Mutating a nanobody against a BspA family leucine-rich repeat protein

The surface this nanobody covers is made of loops, where hydrophobic side chains lie among histidines, aspartates and arginines. The target is a BspA family leucine-rich repeat surface protein from Coriobacteriia, possibly a single domain of it. All structures and binding effects here are computed, and none comes from an experiment.

Target sequence: MPAIGLPSAIRTACMFRGCRSLTSLDMAGYDLHSAVDLHHMFSECWKLEQVGASTWNIPRASDVNKMFFDCQNLHEDLRHWQLTHLILADGFSLNSPGILVPDGIDNASIRRDR

Starting nanobody: QVQLVESGGGSVQAGGSLRLSCAASGSVDSILPAGWYRQAPGKQRELVAAINSDGSTDYADFVKGRFTISRDNAKNTVYLQMNSLKPEDTAVYYCKAVVLPAGRGGETDLYWGQGTQVTVSS

Co-folded model of the target and the binder:
């Protein structure tokens, strides 16, 4: 059966960074099991309303710095994500009021010198 | 198997410098994201600095420009240059990294080093 997603991708960093006019993506159920580096993946997607990230398979995610930075309209419940490989999570959902963050990201994030 | 080995710790007077190294050994293709953490007695382990595979970096606020994380991808090694050391920097320093193994059958996984002691005297 073909996998839905990017199961061989190690890096999805910056993939949709700055897509300010994008309103919707259908990535529900994506298998991202190899992904380690996802930093800024949706950074500054100002109008994005849904992507289906709550349903992803991302067991190896470790760099999620600013992954959902400034996603002003995005609504995702990510509290069930099990980020056992987490290393970098600064600004993960800064300015993204509709993102419910998983345990271990919130108050432990390092602030970057930007 | 894959191991992370820290070195470069020791005792130093306040204001001094140390350089920590974290080398990935075994069948290793590359280190992906990596970070240095520290734990003082009676405290929780805290992030000091992190670096991703593209070389971009994060630093904890308490670092205030005194420490520099870097990597040498050819040697599968991550470094922490610590300058202007203070007694409050006394801790065991740990390396944590996601490692892509060399060869077939291995999976990318997270490793911790065993730790190296840094002691800063006033």
């Amino acid at each position: 059966m073909p996998a839905i997603g990017l199961p061989s991708a190690i890096r999805t960093a910056c993939m949709f960074r700055g897509c300010r006019s994008l309103t919707s993506l259908d990535m529900a159920g994506y298998d991202l099991h190899s992904a380690v580096d996802l930093h800024h993946m949706f950074s500054e997607c100002w109008k994005l309303e849904q992507v289906g990230a709550s349903t992803w398979n991302i067991p190896r995610a470790s760099d999620v710095n600013k992954m959902f930075f400034d996603c002003q309209n995005l609504h995702e419940d990510l509290r069930h994500w099990q980020l056992t490989h987490l290393i970098l999570a600064d600004g993960f959902s800064l300015n993204s009021p509709g993102i419910l963050v998983p345990d271990g990201i919130d108050n432990a994030s390092i602030r970057r010198d930007r | 198997q894959v191991q992370l080995v820290e070195s470069g710790g020791g005792s130093v007077q306040a204001g001094g410098s140390l350089r920590l190294s974290c080398a990935a050994s075994g069948s290793v293709d590359s280190i992906l994201p990596a970070g240095w953490y520290r734990q003082a007695p009676g405290k929780q382990r805290e992030l000091v600095a992190a670096i991703n595979s593209d070389g971009s970096t994060d630093y904890a606020d308490f670092v205030k420009g005194r420490f520099t994380i870097s990597r040498d991808n050819a040697k599968n090694t991550v470094y922490l240059q610590m300058n202007s050391l203070k007694p409050e920097d006394t801790a065991v320093y740990y390396c944590k990294a996601v490692v892509l193994p060399a060869g077939r059958g291995g999976e990318t996984d997270l490793y911790w080093g065993q730790g190296t002691q840094v002691t800063v005297s006033s």

Residues are numbered sequentially along each chain, without an antibody numbering scheme. Every mutation is in the nanobody, and each mutant is compared with the parent sequence, meaning the best design so far.

We begin with D109N in CDR3, where Asp109 forms a hydrogen bond with the target's His85. The modelled interaction gets much weaker, and the mutant cannot be placed reliably on the target. Asparagine keeps the size but drops the charge, which may matter to the histidine or to the shape of the loop.

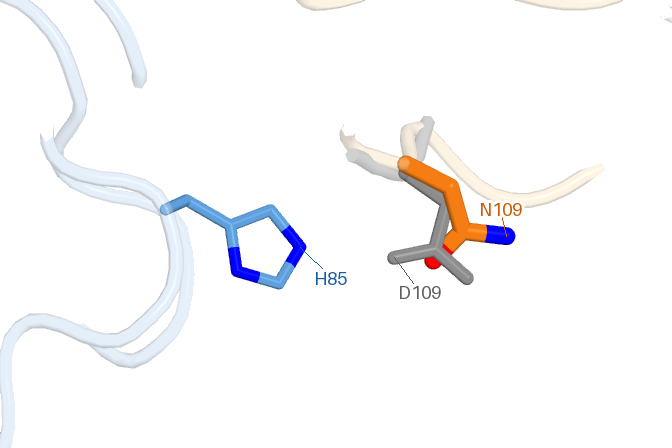
D109N beside the target's His85, with the old side chain gray, the new one orange and target residues blue. The close-ups each come from a single predicted structure, whose polar contacts are dashed; the text follows the consensus of the predictions, so the two can differ.

V98N alters a CDR3 valine that rests against the target's Val36 and His85. Predicted binding is about the same. Asn98 keeps Val36, loses His85 and hydrogen bonds to the target's Ser62. The nanobody's Asn52 gains contacts with the target's Asp37 and Asp63, while its Asp54 comes unfavorably close to Asp37, so gains and losses may cancel.

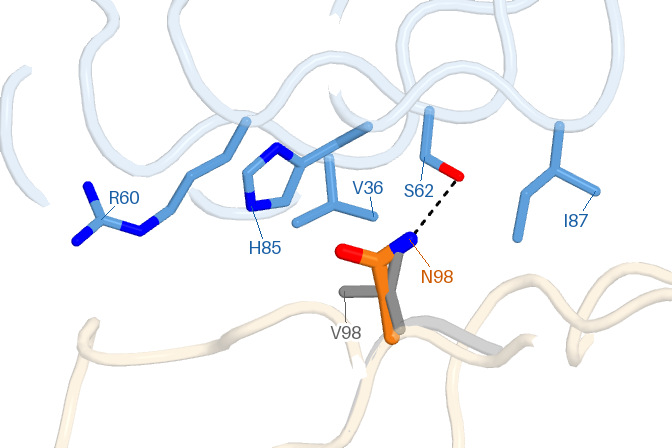
V98N among the target's Val36, Ser62 and His85.

The next mutant combines L32I in CDR1 with Y59W in CDR2. Leu32 lies against the target's Val36, and Tyr59 only grazes its Ile110 and Arg111. Together they greatly weaken the modelled interaction, leaving no dependable binding position. Either the shifted branch of isoleucine or the larger ring of tryptophan could be responsible.

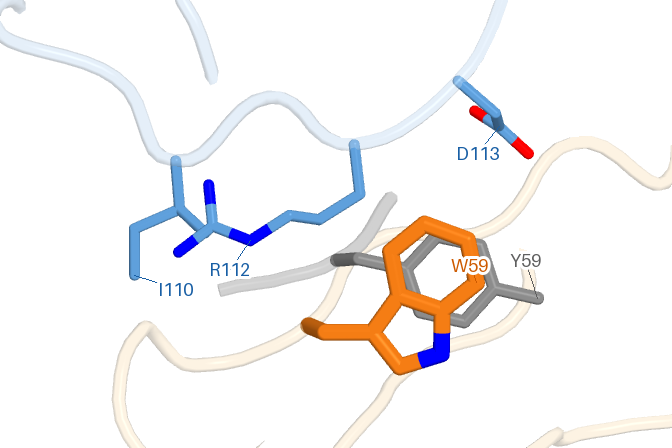
Y59W near the target's Ile110, Arg112 and Asp113.

T57I and D109S also come as a pair. Thr57 in CDR2 has no lasting contact, while Asp109 bonds to the target's His85. The modelled interaction is far weaker, with no trustworthy arrangement of the complex. Losing the charge at 109 would fit the D109N result, but T57I may contribute too.

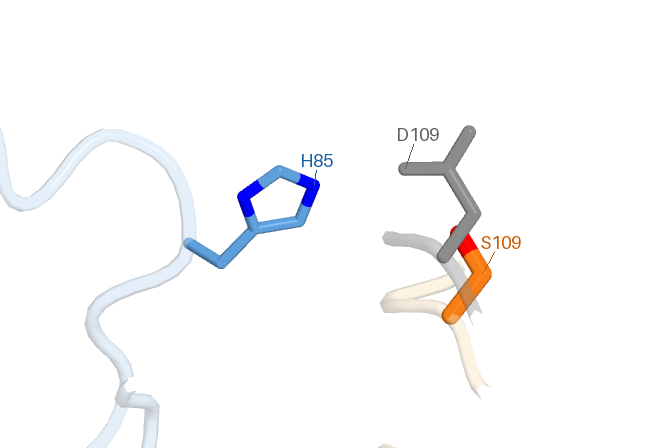
D109S beside the target's His85.

In CDR2, N52R replaces an asparagine that hydrogen bonds to the target's Asp63. Predicted binding weakens, and the nanobody's placement becomes uncertain. Arginine might seem a natural partner for aspartate, but it is probably too long for a space that suits a short amide.

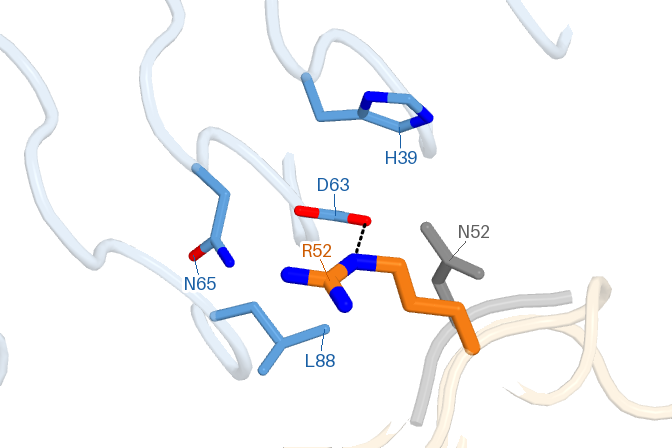
N52R among the target's His39, Asp63, Asn65 and Leu88.

D58K reverses a charge in CDR2. Asp58 hydrogen bonds to the target's Asn65, touches its Leu88 and sits near the like charge of its Asp90. The modelled interaction is essentially unchanged. Lys58 forms a salt bridge with Asp90 but gives up Asn65 and Leu88, apparently an even trade.

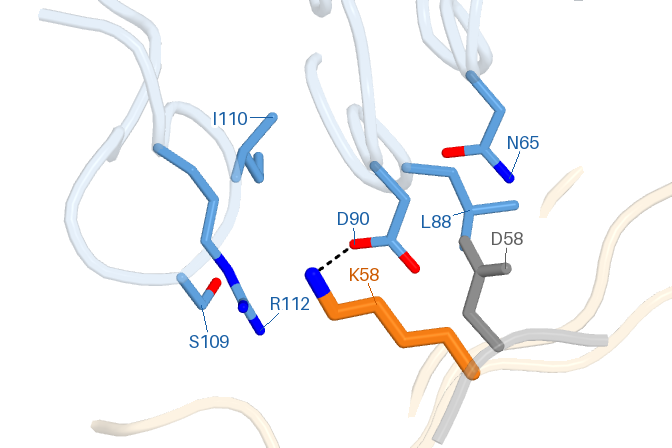
D58K near the target's Asn65, Leu88 and Asp90.

T57A shortens the CDR2 threonine that has no steady partner on the target. This time the modelled interaction gets stronger, and the mutant becomes the parent sequence. Ala57 has no partner either, and the bond from the nanobody's Asn52 to the target's Asp63 disappears. The contacts do not explain the gain.

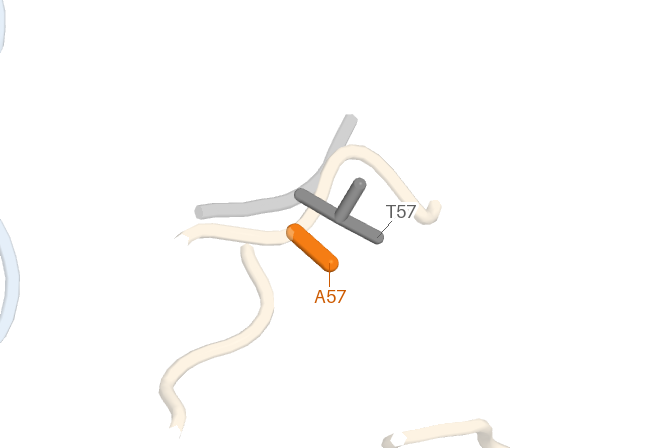
T57A, with no target residue close enough to draw.

V98T puts a hydroxyl on the CDR3 valine, which in this parent touches the target's Val36. The result is a weaker modelled interaction. Thr98 keeps Val36 and bonds to the target's Ser62, while the nanobody's Glu107 and Thr108 gain packing against Arg60 and Val36 respectively. Burying a polar group may cost as much as the new bond repays, or more, since neither asparagine nor threonine beats valine.

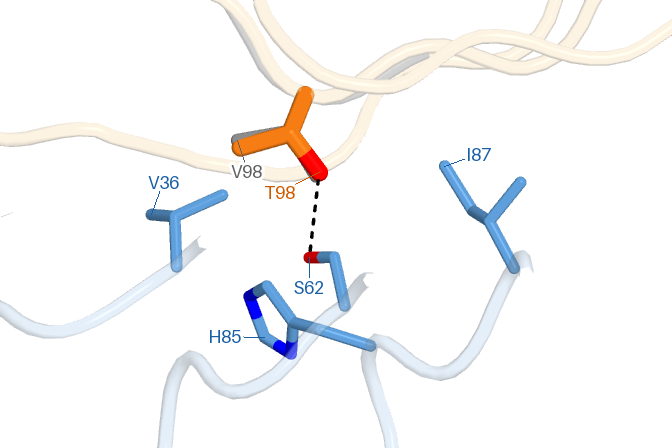
V98T among the target's Val36, Ser62, His85 and Ile87.

L110D places an acid in CDR3 where Leu110 leans on the target's His85. Predicted binding falls sharply, and no convincing complex emerges. A short, charged side chain is probably a poor substitute for leucine's hydrocarbon surface against the histidine ring.

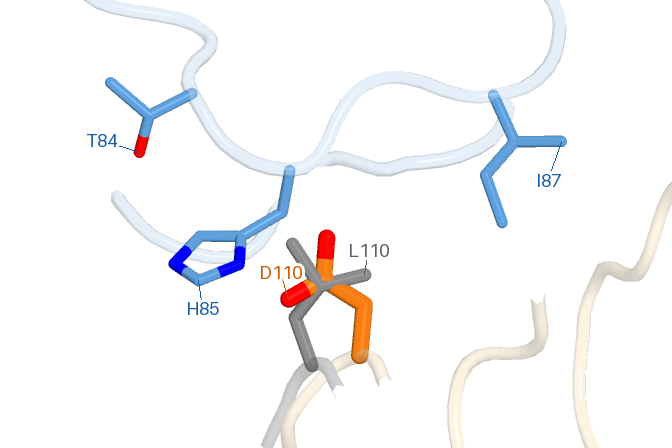
L110D near the target's Thr84, His85 and Ile87.

S56E changes a CDR2 serine with no persistent target contact. The modelled interaction strengthens, so S56E joins T57A in the parent sequence. Glu56 makes no steady contact itself, but its neighbors do: Asn52 regains the bond to the target's Asp63, and Asp54 forms a salt bridge with the target's Arg11 and a hydrogen bond with its His39. The benefit seems indirect, perhaps through a better seated loop.

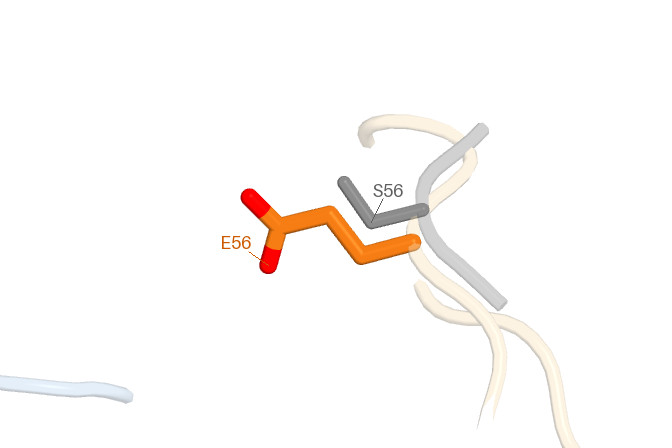
S56E, with no target residue within drawing range.

D58N neutralizes the aspartate that bonds to the target's Asn65 and lies near its Asp90. There is no clear change in the modelled interaction, and the parent sequence stays. Asn58 keeps the bond and settles against Asp90, while the nanobody's Tyr59 reaches the target's Asp113. As with lysine, relieving the repulsion appears to be worth little.

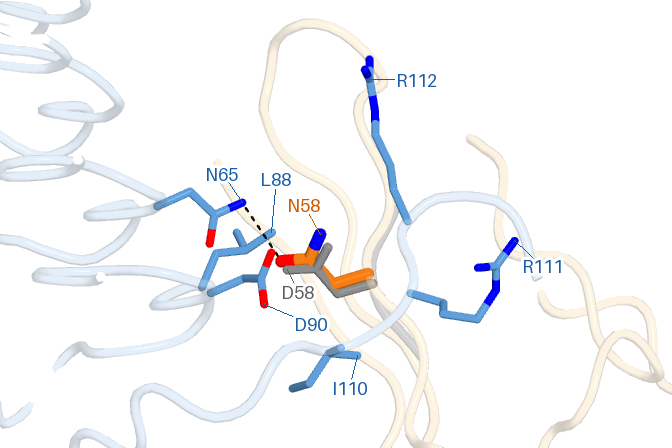
D58N near the target's Asn65, Leu88 and Asp90.

L32Y brings an aromatic ring to the CDR1 position that touches the target's Val36. The modelled interaction gets weaker. Tyr32 reaches both Ile10 and Val36 on the target, and the nanobody's Thr108 also meets Val36. Extra contact does not guarantee a better fit, and the rigid ring may sit less comfortably than leucine.

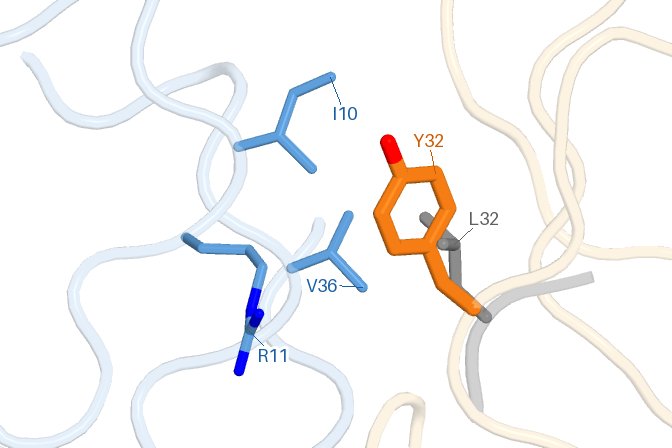
L32Y beside the target's Ile10, Arg11 and Val36.

S53N enlarges a CDR2 serine that now only brushes the target's Arg11 and Asp37. Binding is predicted to be weaker. Asn53 holds no steady contact, which suggests that the small serine is easier to accommodate beside these charged residues.

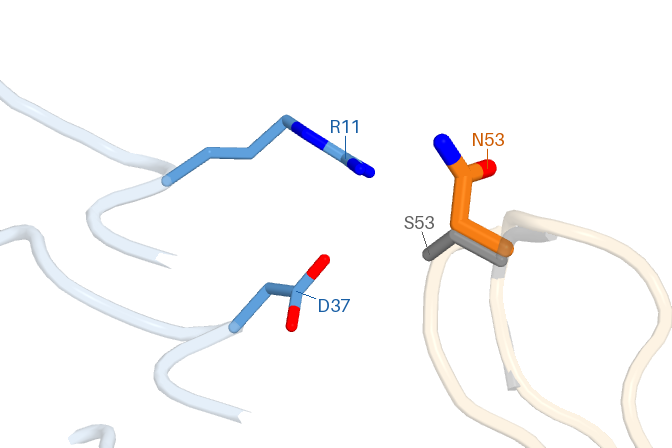
S53N near the target's Arg11 and Asp37.

With A34F, a CDR1 alanine at the edge of contact with the target's Ile87 becomes phenylalanine. The modelled interaction weakens a great deal. Phe34 still scarcely meets Ile87, so the contacts offer no explanation, though the ring could crowd the nanobody's own loops.

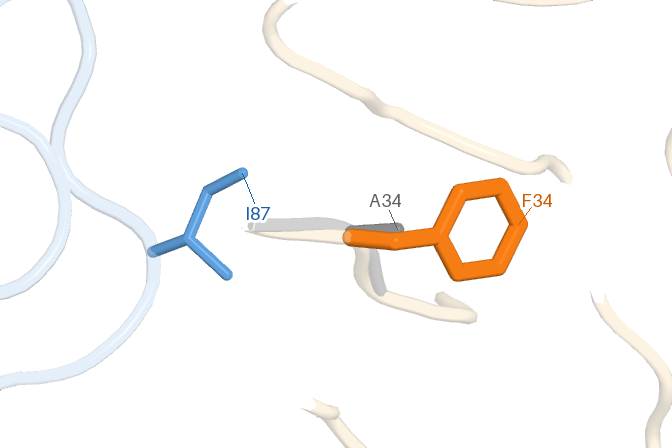
A34F beside the target's Ile87.

D58G and L110I are made together, replacing the aspartate bonded to the target's Asn65 and the leucine on its His85. The pair gives a weaker modelled interaction. Gly58 loses the bond and only skims the target's Ile110 to Asp113, while the nanobody's Ile110 touches His85 and Ile87. The nanobody's Glu56 gains a salt bridge with the target's Arg112, and Tyr59 meets Asp113. A looser CDR2 or a poorer fit at 110 could account for the loss.

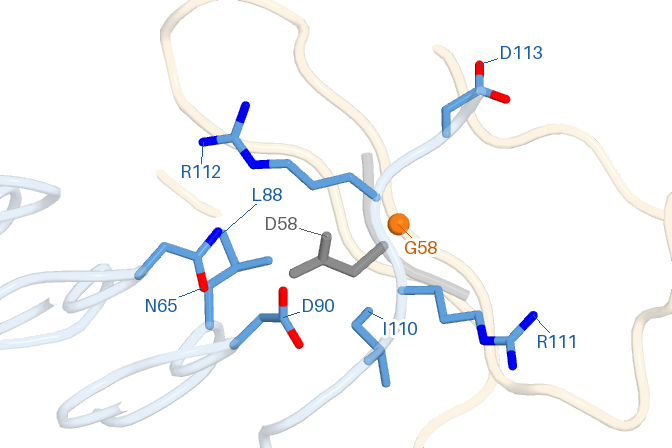
D58G near the target's Asn65, Asp90 and Ile110 to Asp113.

L32P puts proline in place of the leucine on the target's Val36. A large drop in predicted binding follows. Pro32 hardly reaches Val36, and the neighboring Pro33 loses the target's Ser62 and Asp63, although the nanobody's Thr108 gains packing on Arg60. Two consecutive prolines probably distort CDR1.

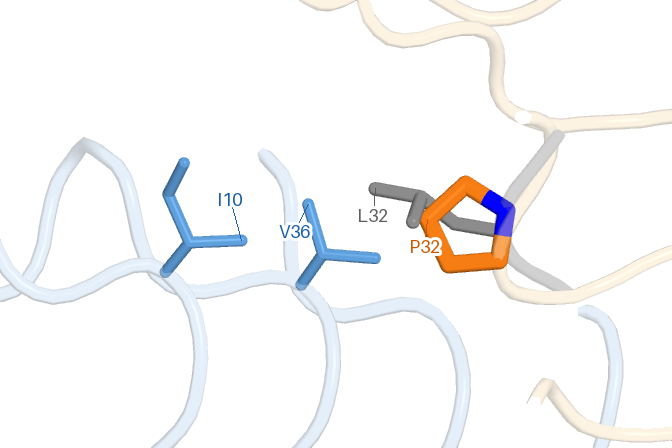
L32P near the target's Ile10 and Val36.

L110F swaps the leucine on the target's His85 for an aromatic residue. The modelled interaction becomes much weaker. Phe110 touches the target's Thr84 as well as His85, and the nanobody's Glu107 presses against Arg60. Taken with L110D, this suggests that both shape and hydrophobicity matter here.

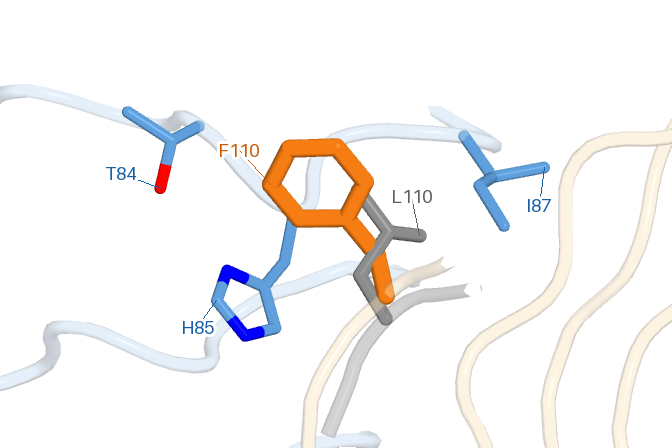
L110F beside the target's Thr84, His85 and Ile87.

L32W tests the largest side chain at the leucine facing the target's Val36. The mutant has a far weaker modelled interaction. Trp32 makes only glancing contact with Val36, and the nanobody's Pro33 loses that residue altogether, as if the bulky ring were pushing CDR1 away.

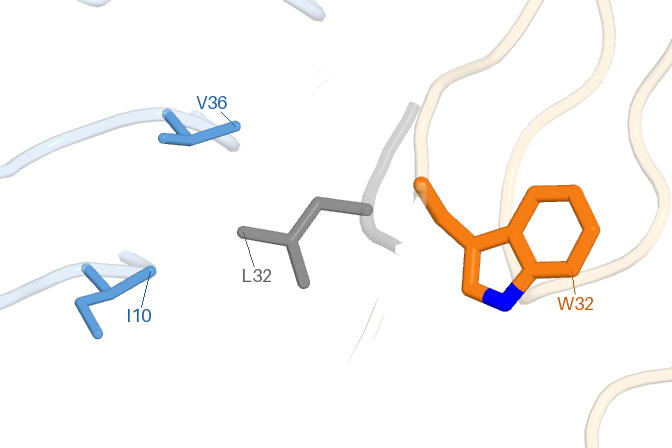
L32W near the target's Ile10 and Val36.

D58N returns, paired with P101F in CDR3. Asp58 bonds to the target's Asn65 near Asp90, and Pro101 has no stable contact. The modelled interaction gets stronger, and both mutations enter the parent sequence. Asn58 keeps its bond without the repulsion, while Phe101 finds no steady partner. The nanobody's Thr108 gains the target's Val36, but Glu107 and Thr108 lose their bonds to Arg60, and Asp109 loses its bond to His85. Since D58N alone changed little, P101F probably contributes, perhaps by reshaping CDR3, though it is never tested alone.

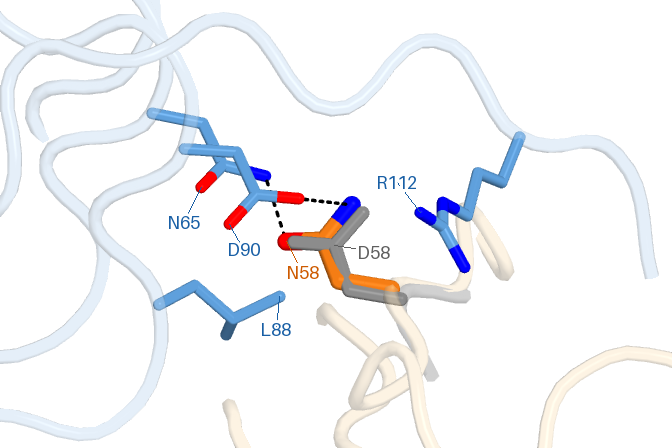
D58N among the target's Asn65, Leu88, Asp90 and Arg112.

The best design carries S56E, T57A, D58N and P101F. Its modelled interaction is much stronger than that of the starting nanobody, and its interface is predicted with confidence.

Final nanobody: QVQLVESGGGSVQAGGSLRLSCAASGSVDSILPAGWYRQAPGKQRELVAAINSDGEANYADFVKGRFTISRDNAKNTVYLQMNSLKPEDTAVYYCKAVVLFAGRGGETDLYWGQGTQVTVSS

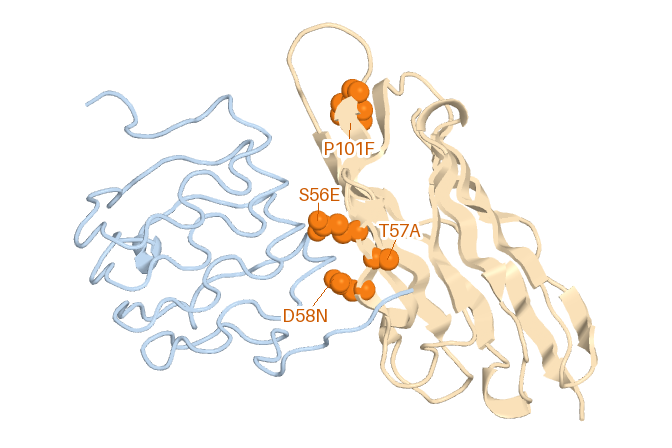
The final complex, with the target pale blue, the nanobody pale orange and the mutated side chains as orange spheres.

The predictions favor a compact hydrophobic cover for the target's Val36, His85, Ile87 and Leu88. The nanobody supplies it with Leu32, Pro33, Ala50, Val98, Thr108 and Leu110, while Lys96 lies on Ile87 and bonds to the backbone of the target's Leu86. Leucine fares best among the residues tried at 32 and 110, and polar replacements at 98 bring no gain.

Around that core, they favor short polar side chains in CDR2: Asn52 for the target's Asp63, Asp54 for its Arg11 and His39, and Asn58 for its Asn65, though position 58 also tolerates either charge. Asp109 is worth keeping, even though its bond to His85 is absent from the best design. Positions 56, 57 and 101 deserve exploring, because the improved mutants involve these sites without steady target contact. The changes to avoid are aromatic rings at 32, 34 and 110, proline at 32, an acid at 110, arginine at 52 and asparagine at 53.